Biochemist: The target is the HNS binding protein of an unclassified Studiervirinae phage, or possibly one domain of it: MSHPKHMTHKFNVSFDLKTVVPLEGAEAALQKIVAHHKENVENKVPVTKQTVFAGLVAEAYETKGIEAAVVELMRFNLREMLKDELSSLFHNTEIKTMSPVTIKVVRD

The starting binder is a nanobody, numbered sequentially along its chain: EVQLVESGGGLVQPGGSLRLSCAASGGNPNLRNAGWFRQAPGKEREFVAAINEYLFNIAYADSVKGRFTISADNSKNTAYLQMNSLKPEDTAVYYCAKGSLFKGPDWGQGTLVTVSS

The two are predicted to dock like this:
């Protein structure tokens, strides 16, 4: 009688989140990002994932307003938070790899 | 595995100020989701303050609102608790915590704050 030593499968996992965030805190965060982005441009800071993102949020704030900027900031924050949390949870487990986290805005 | 080390505790007069620091290292040391708790002799550990920068939220226990300020400097993997207008009731061992969605928090060893004449 013979059987494999291991079985390997890939899964896609998705779920919806509803968030309620304090506007005052979100506005404070946006102001810091806009200031940081301006400073990065003036100081010619090397292009990184974080500097590109800061630019996108700052542009959304300037051109589309606070709600659009908060949505973009939340997409980035949720992706980073879940990456950090899931990577820690999966460390030394049978879950060997994880693709980058995808965050989409959904409507009711 | 993340490790948290608190510092800045000590003896201070009522009405005085102290600034506690929590330095994170190892594992994922960011403190974007972090908090401070305290435990006085003979009492249960109680919540003091928390920050979640991902969700734009800062919260304080009622007993410290207006006197204590939590902050974080993620370029240094450090969280802070600025304590002003200290009272004898604030005497406790203060613990830093790194929050988690899926497991219990990671805890530091604690730093003693004594507020006494």
């Amino acid at each position: 009688m013979s059987h494999p030593k291991h079985m390997t499968h890939k899964f896609n996992v998705s779920f919806d989140l509803k968030t309620v965030v304090p506007l005052e805190g979100a506005e404070a965060a946006l102001q810091k990002i806009v200031a940081h982005h301006k400073e990065n441009v003036e100081n010619k800071v090397p292009v990184t994932k974080q500097t590109v993102f800061a630019g996108l949020v700052a542009e959304a704030y300037e051109t589309k307003g606070i709600e659009a900027a908060v949505v973009e900031l939340m997409r980035f924050n949720l992706r980073e938070m879940l990456k950090d949390e899931l990577s820690s949870l999966f460390h030394n487990t049978e879950i060997k790899t994880m693709s980058p986290v995808t965050i989409k805005v959904v409507r009711d | 595995e993340v490790q948290l080390v608190e510092s800045g505790g000590g003896l201070v007069q009522p009405g005085g100020s102290l600034r506690l620091s929590c330095a994170a290292s190892g594992g994922n040391p960011n403190l974007r989701n972090a908090g401070w708790f305290r435990q006085a002799p003979g009492k249960e550990r109680e919540f003091v303050a928390a920050i979640n920068e991902y969700l734009f939220n800062i919260a304080y226990a009622d007993s410290v609102k207006g006197r204590f300020t939590i902050s974080a400097d993620n370029s240094k993997n450090t969280a802070y608790l600025q304590m002003n207008s200290l009272k004898p009731e604030d005497t406790a061992v203060y613990y830093c915590a790194k929050g988690s969605l899926f497991k219990g928090p990671d805890w530091g060893q604690g730093t003693l704050v004594t507020v006494s004449s």

How does it sit?

Structural biologist: Mostly against helices. In the binder's CDR2, Phe56 nestles among target Val21, Gly25, Ala26, Ala29, Leu73 and Met74. Binder Tyr54 lies against target Asn77, Glu80 and Met81, hydrogen bonding to Asp84 and, through backbone, to Asn77. CDR1 residues Asn28 and Asn30 also bond to target Asp84. In CDR3, Ser100 and the Leu101 backbone bond to target Glu85, while Leu101 and Phe102 cover target Met81, Glu85, Leu86 and Leu89. All structures and binding effects here come from calculation, not experiment.

Biochemist: Each trial alters the best design so far, the incumbent. What does p.Ser100Tyr do?

Structural biologist: It is predicted to be tolerated, and the incumbent stays. The ring rests against target Glu85 in place of serine's hydrogen bond, while binder Phe102 slips off target Leu89. That hydrogen bond seems replaceable.

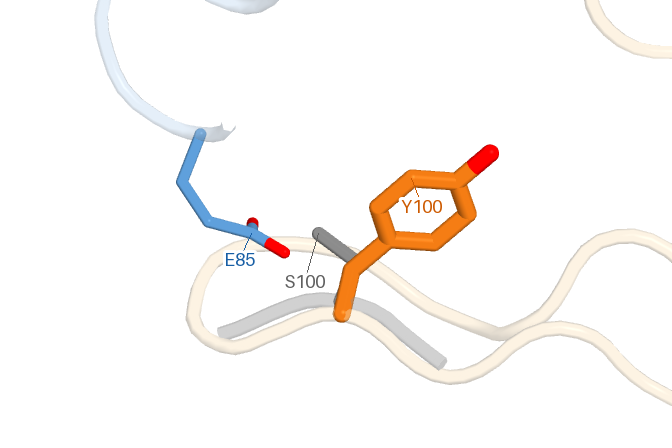
The p.Ser100Tyr substitution beside target Glu85, with the old side chain gray, the new one orange and target residues blue. Here and below, any dashes link polar atoms that lie close in one sampled model; only those that persist from model to model count as bonds in the text.

Biochemist: And next door, p.Leu101Tyr?

Structural biologist: That is a predicted gain, and becomes the incumbent. Tyrosine keeps the packing on target Met81 and the backbone bond to Glu85, though it no longer packs on Glu85. Elsewhere, binder Leu55, Asn57 and Phe102 reach target Val21, Pro22 and Leu82, respectively. Aromatic rings pair well with methionine, and this one may help both loops settle.

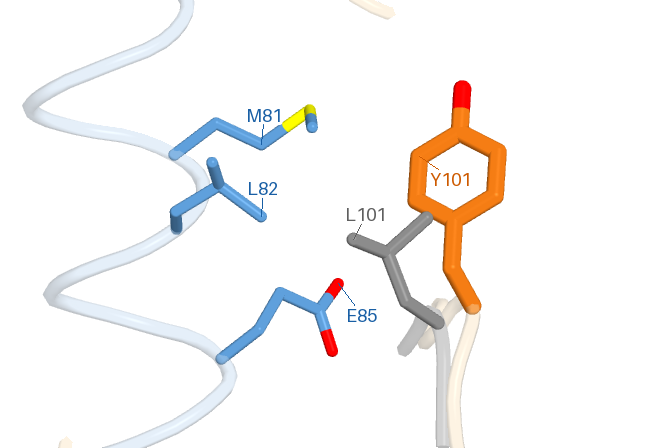
The p.Leu101Tyr substitution with target Met81, Leu82 and Glu85.

Biochemist: What about p.Asn30Gln/p.Leu55Asp?

Structural biologist: A large predicted loss, with no reliable placement of the binder. In the incumbent, Asn30 only grazes target Asp84, and Leu55 touches target Val21. A carboxylate beside that greasy surface could be costly, but the two substitutions cannot be separated.

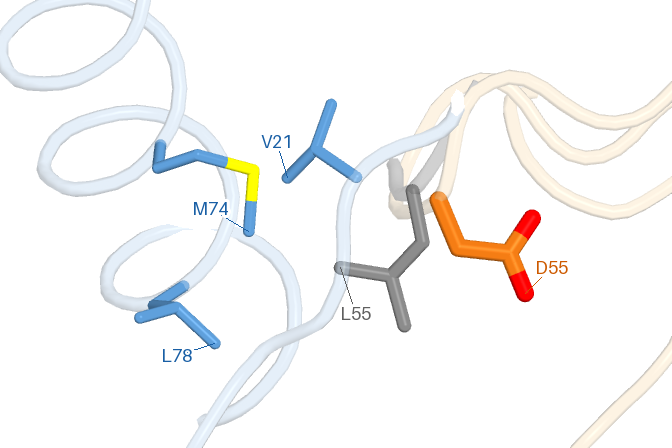
The p.Leu55Asp substitution with target Val21, Met74 and Leu78.

Biochemist: How does p.Tyr101Glu fare?

Structural biologist: It is predicted to bind worse. The backbone bond to target Glu85 survives, but the packing on Met81 goes. Binder Asn57 also leaves target Pro22, though Phe56 picks up target Asn77. Glutamate probably covers methionine poorly and brings negative charge to an already acidic helix.

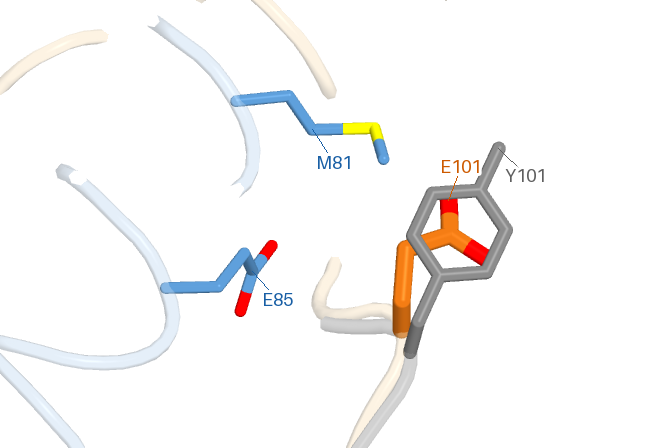
The p.Tyr101Glu substitution with target Met81 and Glu85.

Biochemist: Over in CDR2, p.Phe56Tyr?

Structural biologist: It is a poorer predicted binder. The ring keeps all its neighbors and even adds a hydrogen bond to target Asn77, so the contacts alone don't explain it. Perhaps that bond fails to repay the cost of stripping water from a hydroxyl in a largely nonpolar pocket.

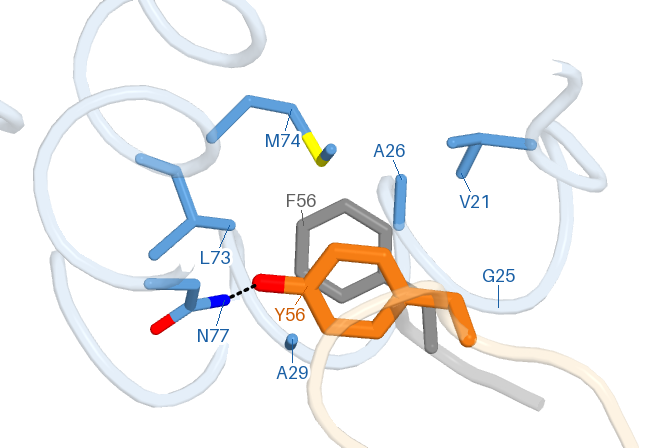
The p.Phe56Tyr substitution among target Val21, Gly25, Ala26, Ala29, Leu73, Met74 and Asn77.

Biochemist: What happens with p.Ser100Phe?

Structural biologist: Predicted binding is about unchanged, so serine stays. Packing again replaces the hydrogen bond to target Glu85. Binder Arg32 gains a bond to target Asn77, and binder Tyr101 and the Phe102 backbone engage Glu85, all without net benefit.

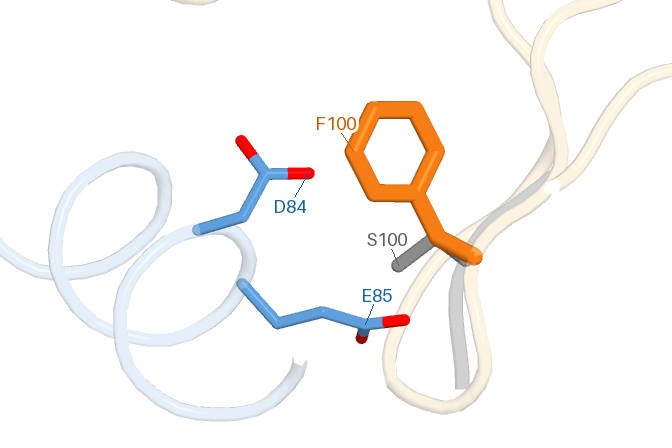
The p.Ser100Phe substitution with target Asp84 and Glu85.

Biochemist: And p.Tyr54Trp/p.Lys103Arg?

Structural biologist: The pair is predicted to be advantageous, and both are carried forward. Tryptophan gives up tyrosine's hydrogen bond to target Asp84, but retains the backbone bond to Asn77 and the packing on Asn77, Glu80 and Met81. Arginine bonds to target Ser88, which lysine hardly reached. The broader ring, the new bond or both could be responsible.

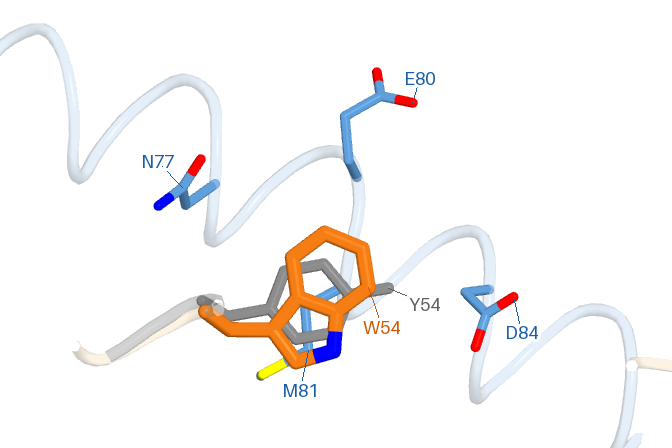
The p.Tyr54Trp substitution with target Asn77, Glu80, Met81 and Asp84.

Biochemist: What comes of p.Asn57Asp/p.Gly99Asp?

Structural biologist: It is predicted to bind far worse, and no dependable pose emerges. Binder Asn57 had rested on target Pro22, and Gly99 had skimmed target Glu85. Aspartate at 99 might repel that glutamate or strain a loop that needs glycine, though the change at 57 may contribute too.

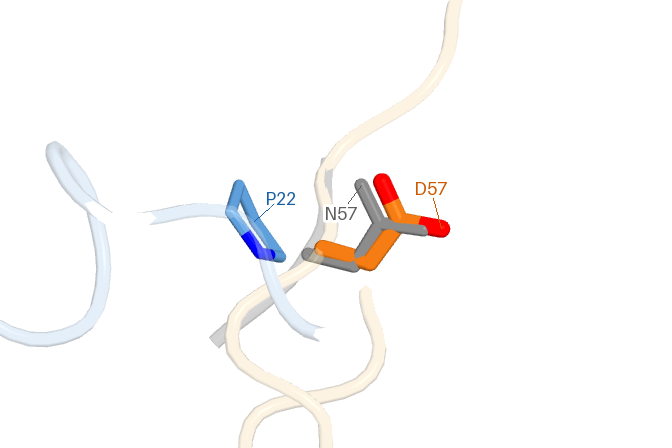
The p.Asn57Asp substitution near target Pro22, with the variant laid onto the earlier design's pose.

Biochemist: How about p.Asn28His/p.Phe56Leu?

Structural biologist: That gives a predicted loss. Histidine trades the bond to target Asp84 for packing on Ser87 and Ser88 and a bond to the Ser88 backbone. Leucine stays in the pocket but misses target Gly25 and Ala29, and binder Leu55 comes away from target Val21. An underfilled pocket is plausible, although histidine may share the blame.

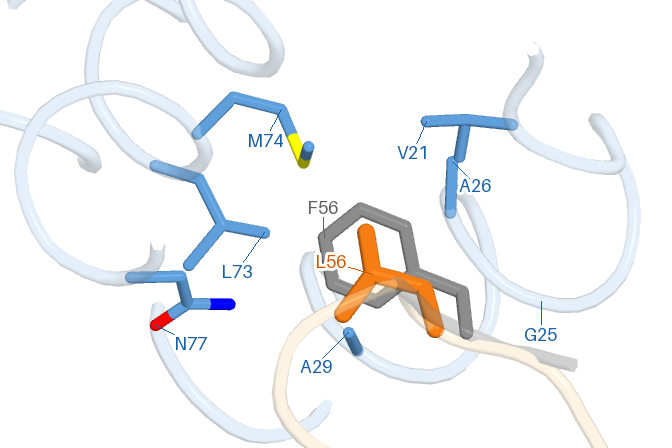
The p.Phe56Leu substitution among target Val21, Gly25, Ala26, Ala29, Leu73, Met74 and Asn77.

Biochemist: And p.Phe56Trp/p.Phe102Met?

Structural biologist: This combination is predicted to be damaging. Tryptophan touches the same pocket residues as phenylalanine, while methionine holds target Glu85 and Leu86 but loses Leu82 and Leu89. Binder Trp54 stops packing on target Asn77, and Tyr101 starts on target Glu85. Thinner coverage of the leucines, or crowding at 56, could account for it.

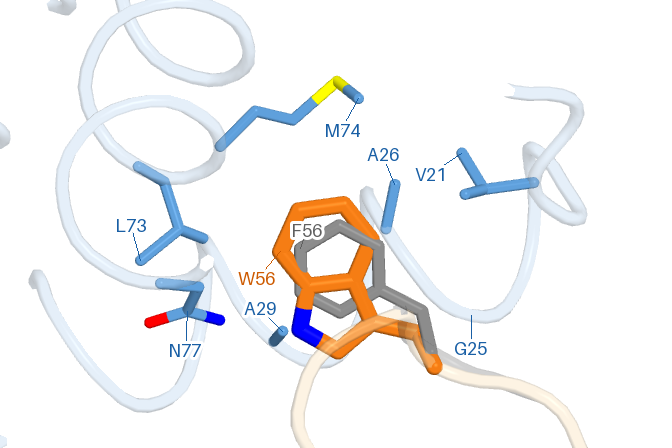
The p.Phe56Trp substitution among target Val21, Gly25, Ala26, Ala29, Leu73, Met74 and Asn77.

Biochemist: What does p.Glu53Leu/p.Trp54Tyr give?

Structural biologist: A poorer predicted binder. Tyrosine keeps tryptophan's contacts and recovers its bond to target Asp84. Binder Arg32 forms a salt bridge to that aspartate, as Asn28 lets go of it. Position 53 only brushes target Asn77 either way. The contacts offer no clear cause, and the reversal at 54 is not tested alone.

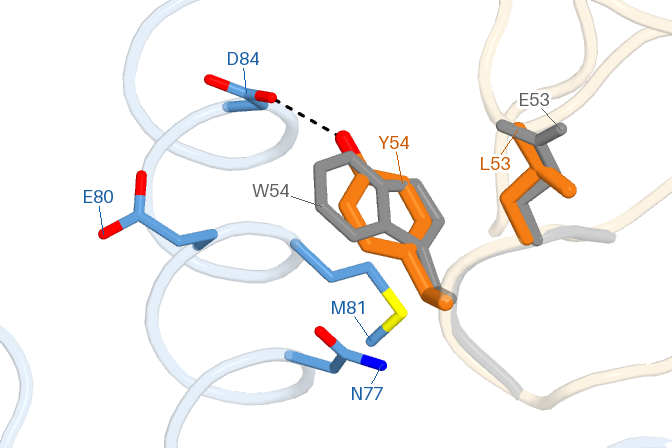
The p.Glu53Leu/p.Trp54Tyr substitutions with target Asn77, Glu80, Met81 and Asp84.

Biochemist: Where does p.Leu55Pro/p.Tyr101Thr land?

Structural biologist: At a steep predicted loss, without a credible pose. The substitutions remove the binder's leucine from target Val21 and its ring from target Met81. Proline may distort CDR2, and threonine may be too short to cover the methionine.

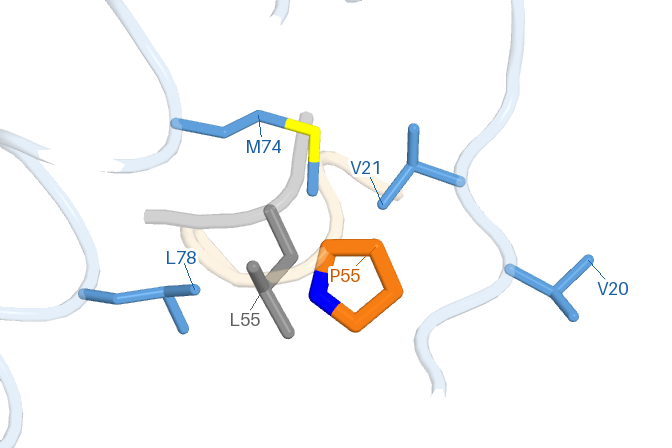
The p.Leu55Pro substitution near target Val20, Val21, Met74 and Leu78, with the variant laid onto the earlier design's pose.

Biochemist: And p.Asn57Val/p.Ser100Asn?

Structural biologist: They are predicted to be tolerated, and neither is kept. Valine sits on target Pro22 as asparagine did. Binder Asn100 loses serine's bond and scarcely meets target Glu85, but Tyr101 and the Phe102 backbone add contacts there, while Phe102 leaves target Leu89. Again, position 100 looks permissive.

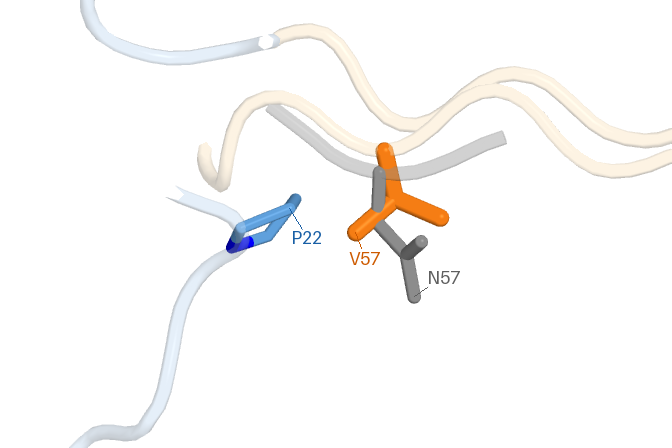
The p.Asn57Val substitution beside target Pro22.

Biochemist: What is the effect of p.Lys98Arg/p.Tyr101Trp?

Structural biologist: Binding is predicted to be much worse, and the pose becomes uncertain. Binder Lys98 had only marginal contact with target Asp84, while Tyr101 engaged target Met81 and Glu85. Both substitutions preserve the general chemistry but add bulk, so either might crowd CDR3.

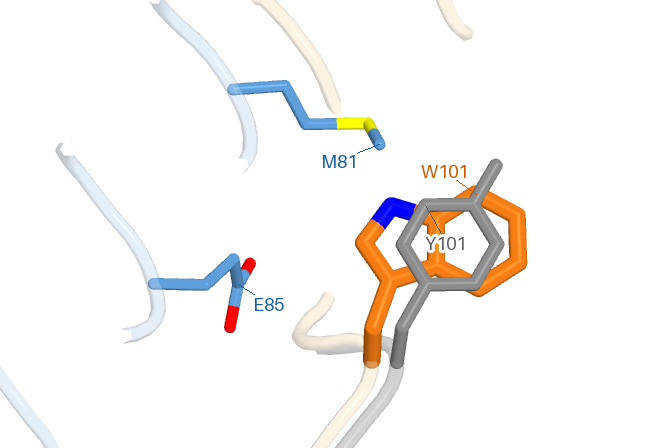
The p.Tyr101Trp substitution with target Met81 and Glu85.

Biochemist: How does p.Leu55Arg/p.Phe56Pro do?

Structural biologist: It is predicted to be severely damaging, with no trustworthy arrangement of the complex. Arginine puts a charge where leucine met target Val21, and proline removes the ring that filled the neighboring pocket. Either could undo CDR2's hydrophobic grip.

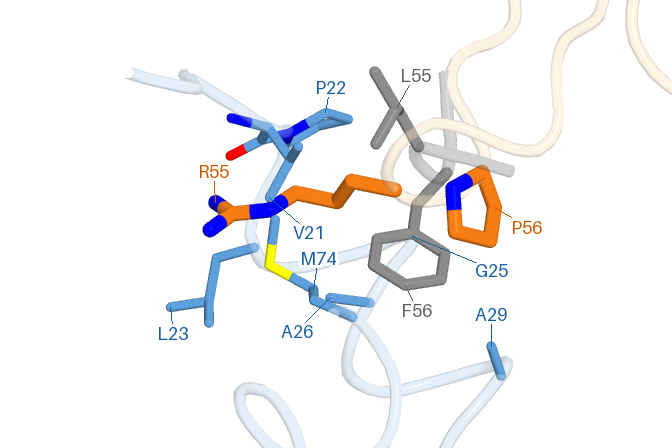
The p.Leu55Arg/p.Phe56Pro substitutions near target Val21, Pro22, Leu23, Gly25, Ala26, Ala29 and Met74, with the variant laid onto the earlier design's pose.

Biochemist: And in CDR3, p.Phe102Asp/p.Arg103Tyr?

Structural biologist: A major predicted loss. Neither new residue holds a stable contact, so the packing on target Leu82, Glu85, Leu86 and Leu89 and the bond to Ser88 disappear. The binder seems to shift: Leu55 moves from target Val21 to Met81, Asn57 and Ser100 lose their partners, and Asn30 and Lys98 engage target Asp84. Aspartate is a poor match for leucines, though its effect isn't isolated.

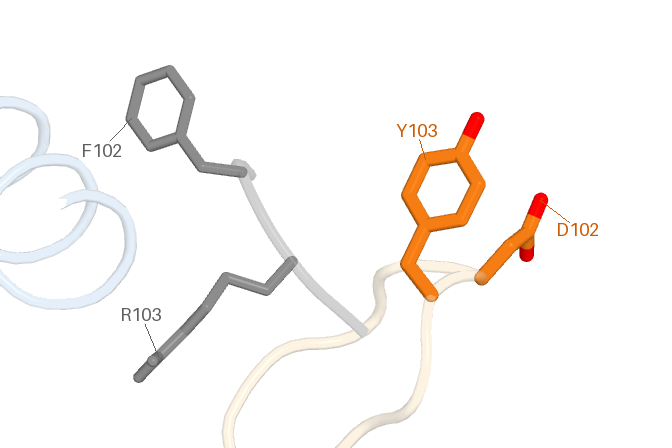
The p.Phe102Asp/p.Arg103Tyr substitutions, with the old binder laid onto the new pose and no target residue near enough to draw.

Biochemist: What about p.Glu53Val?

Structural biologist: It is a far poorer predicted binder. Both side chains hardly touch target Asn77, yet binder Asn57 loses target Pro22 and Phe102 loses target Leu82. Direct contacts don't explain so large an effect. Glu53 may support the shape of the binder's loops, which would also fit the earlier loss involving leucine here.

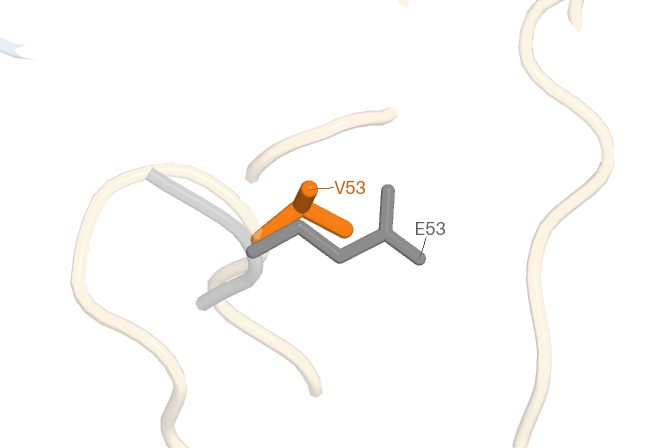
The p.Glu53Val substitution, with no target residue near enough to draw.

Biochemist: And p.Glu53Leu/p.Phe102Arg?

Structural biologist: That pair is predicted to bind far worse. Leucine remains peripheral to target Asn77, and arginine finds no lasting partner in place of phenylalanine's leucine patch. Binder Leu55 moves from target Val21 to Met81, which Tyr101 abandons, and Asn57 leaves target Pro22. New polar links, from binder Asn33 to target Glu85 and binder Lys98 to target Asp84, apparently cannot compensate. Either substitution could be at fault.

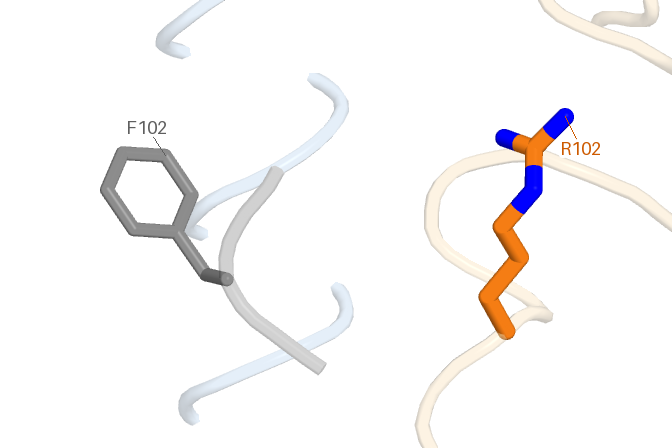
The p.Phe102Arg substitution, with the old binder laid onto the new pose and no target residue near enough to draw.

Biochemist: What does p.Asn28Ser/p.Leu55Phe do?

Structural biologist: It brings a predicted gain and becomes the incumbent. Serine preserves the bond to target Asp84. Where leucine reached only target Val21, phenylalanine spans Thr19, Val21, Met74, Leu78 and Met81. Binder Tyr101 adds packing on target Glu85, while Phe102 loses target Leu82. The wider hydrophobic coverage is an appealing explanation, but serine's share is unknown.

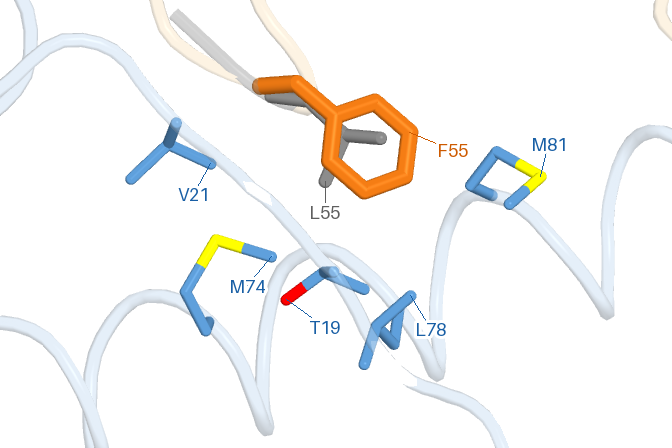
The p.Leu55Phe substitution with target Thr19, Val21, Met74, Leu78 and Met81.

Biochemist: Which design is best overall?

Structural biologist: That one, carrying p.Asn28Ser/p.Tyr54Trp/p.Leu55Phe/p.Leu101Tyr/p.Lys103Arg. It is predicted to bind far better than the start, with moderate confidence in the modelled interface. Its sequence is: EVQLVESGGGLVQPGGSLRLSCAASGGSPNLRNAGWFRQAPGKEREFVAAINEWFFNIAYADSVKGRFTISADNSKNTAYLQMNSLKPEDTAVYYCAKGSYFRGPDWGQGTLVTVSS

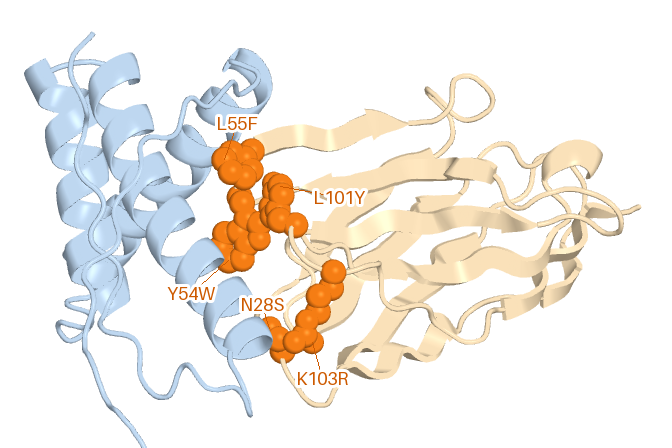
The whole final complex, with the target pale blue, the binder pale orange and side chains that differ from the start as orange spheres.

Biochemist: So what does this target want from a binder?

Structural biologist: The predictions favor aromatic side chains over its nonpolar surfaces. In CDR2, that means Trp54 along target Asn77, Glu80 and Met81, Phe55 bridging the target's Val21 loop and the helix around Leu78, and Phe56 in the pocket by target Ala26 and Leu73. In CDR3, they favor Tyr101 on target Met81 and Phe102 on target Leu86 and Leu89. Of these, only Tyr101 shows its benefit as a lone substitution.

Polar groups suit the edges. Binder Ser28 and Asn30 bond to target Asp84, and Arg103 ends up against target Leu89 rather than bonded to Ser88. Position 100 accepts varied side chains, and 57 appears to accept valine.

The predictions argue against a hydroxyl on the ring at 56, an acid at 101, and a hydrophobic replacement for Glu53, despite its slight contact. On evidence from paired substitutions, they also disfavor charges at 55 or 102, aspartate at 57 or 99, proline at 55 or 56, and resizing the rings at 56, 101 or 102. Overall they favor well-fitted nonpolar packing over extra hydrogen bonds or salt bridges.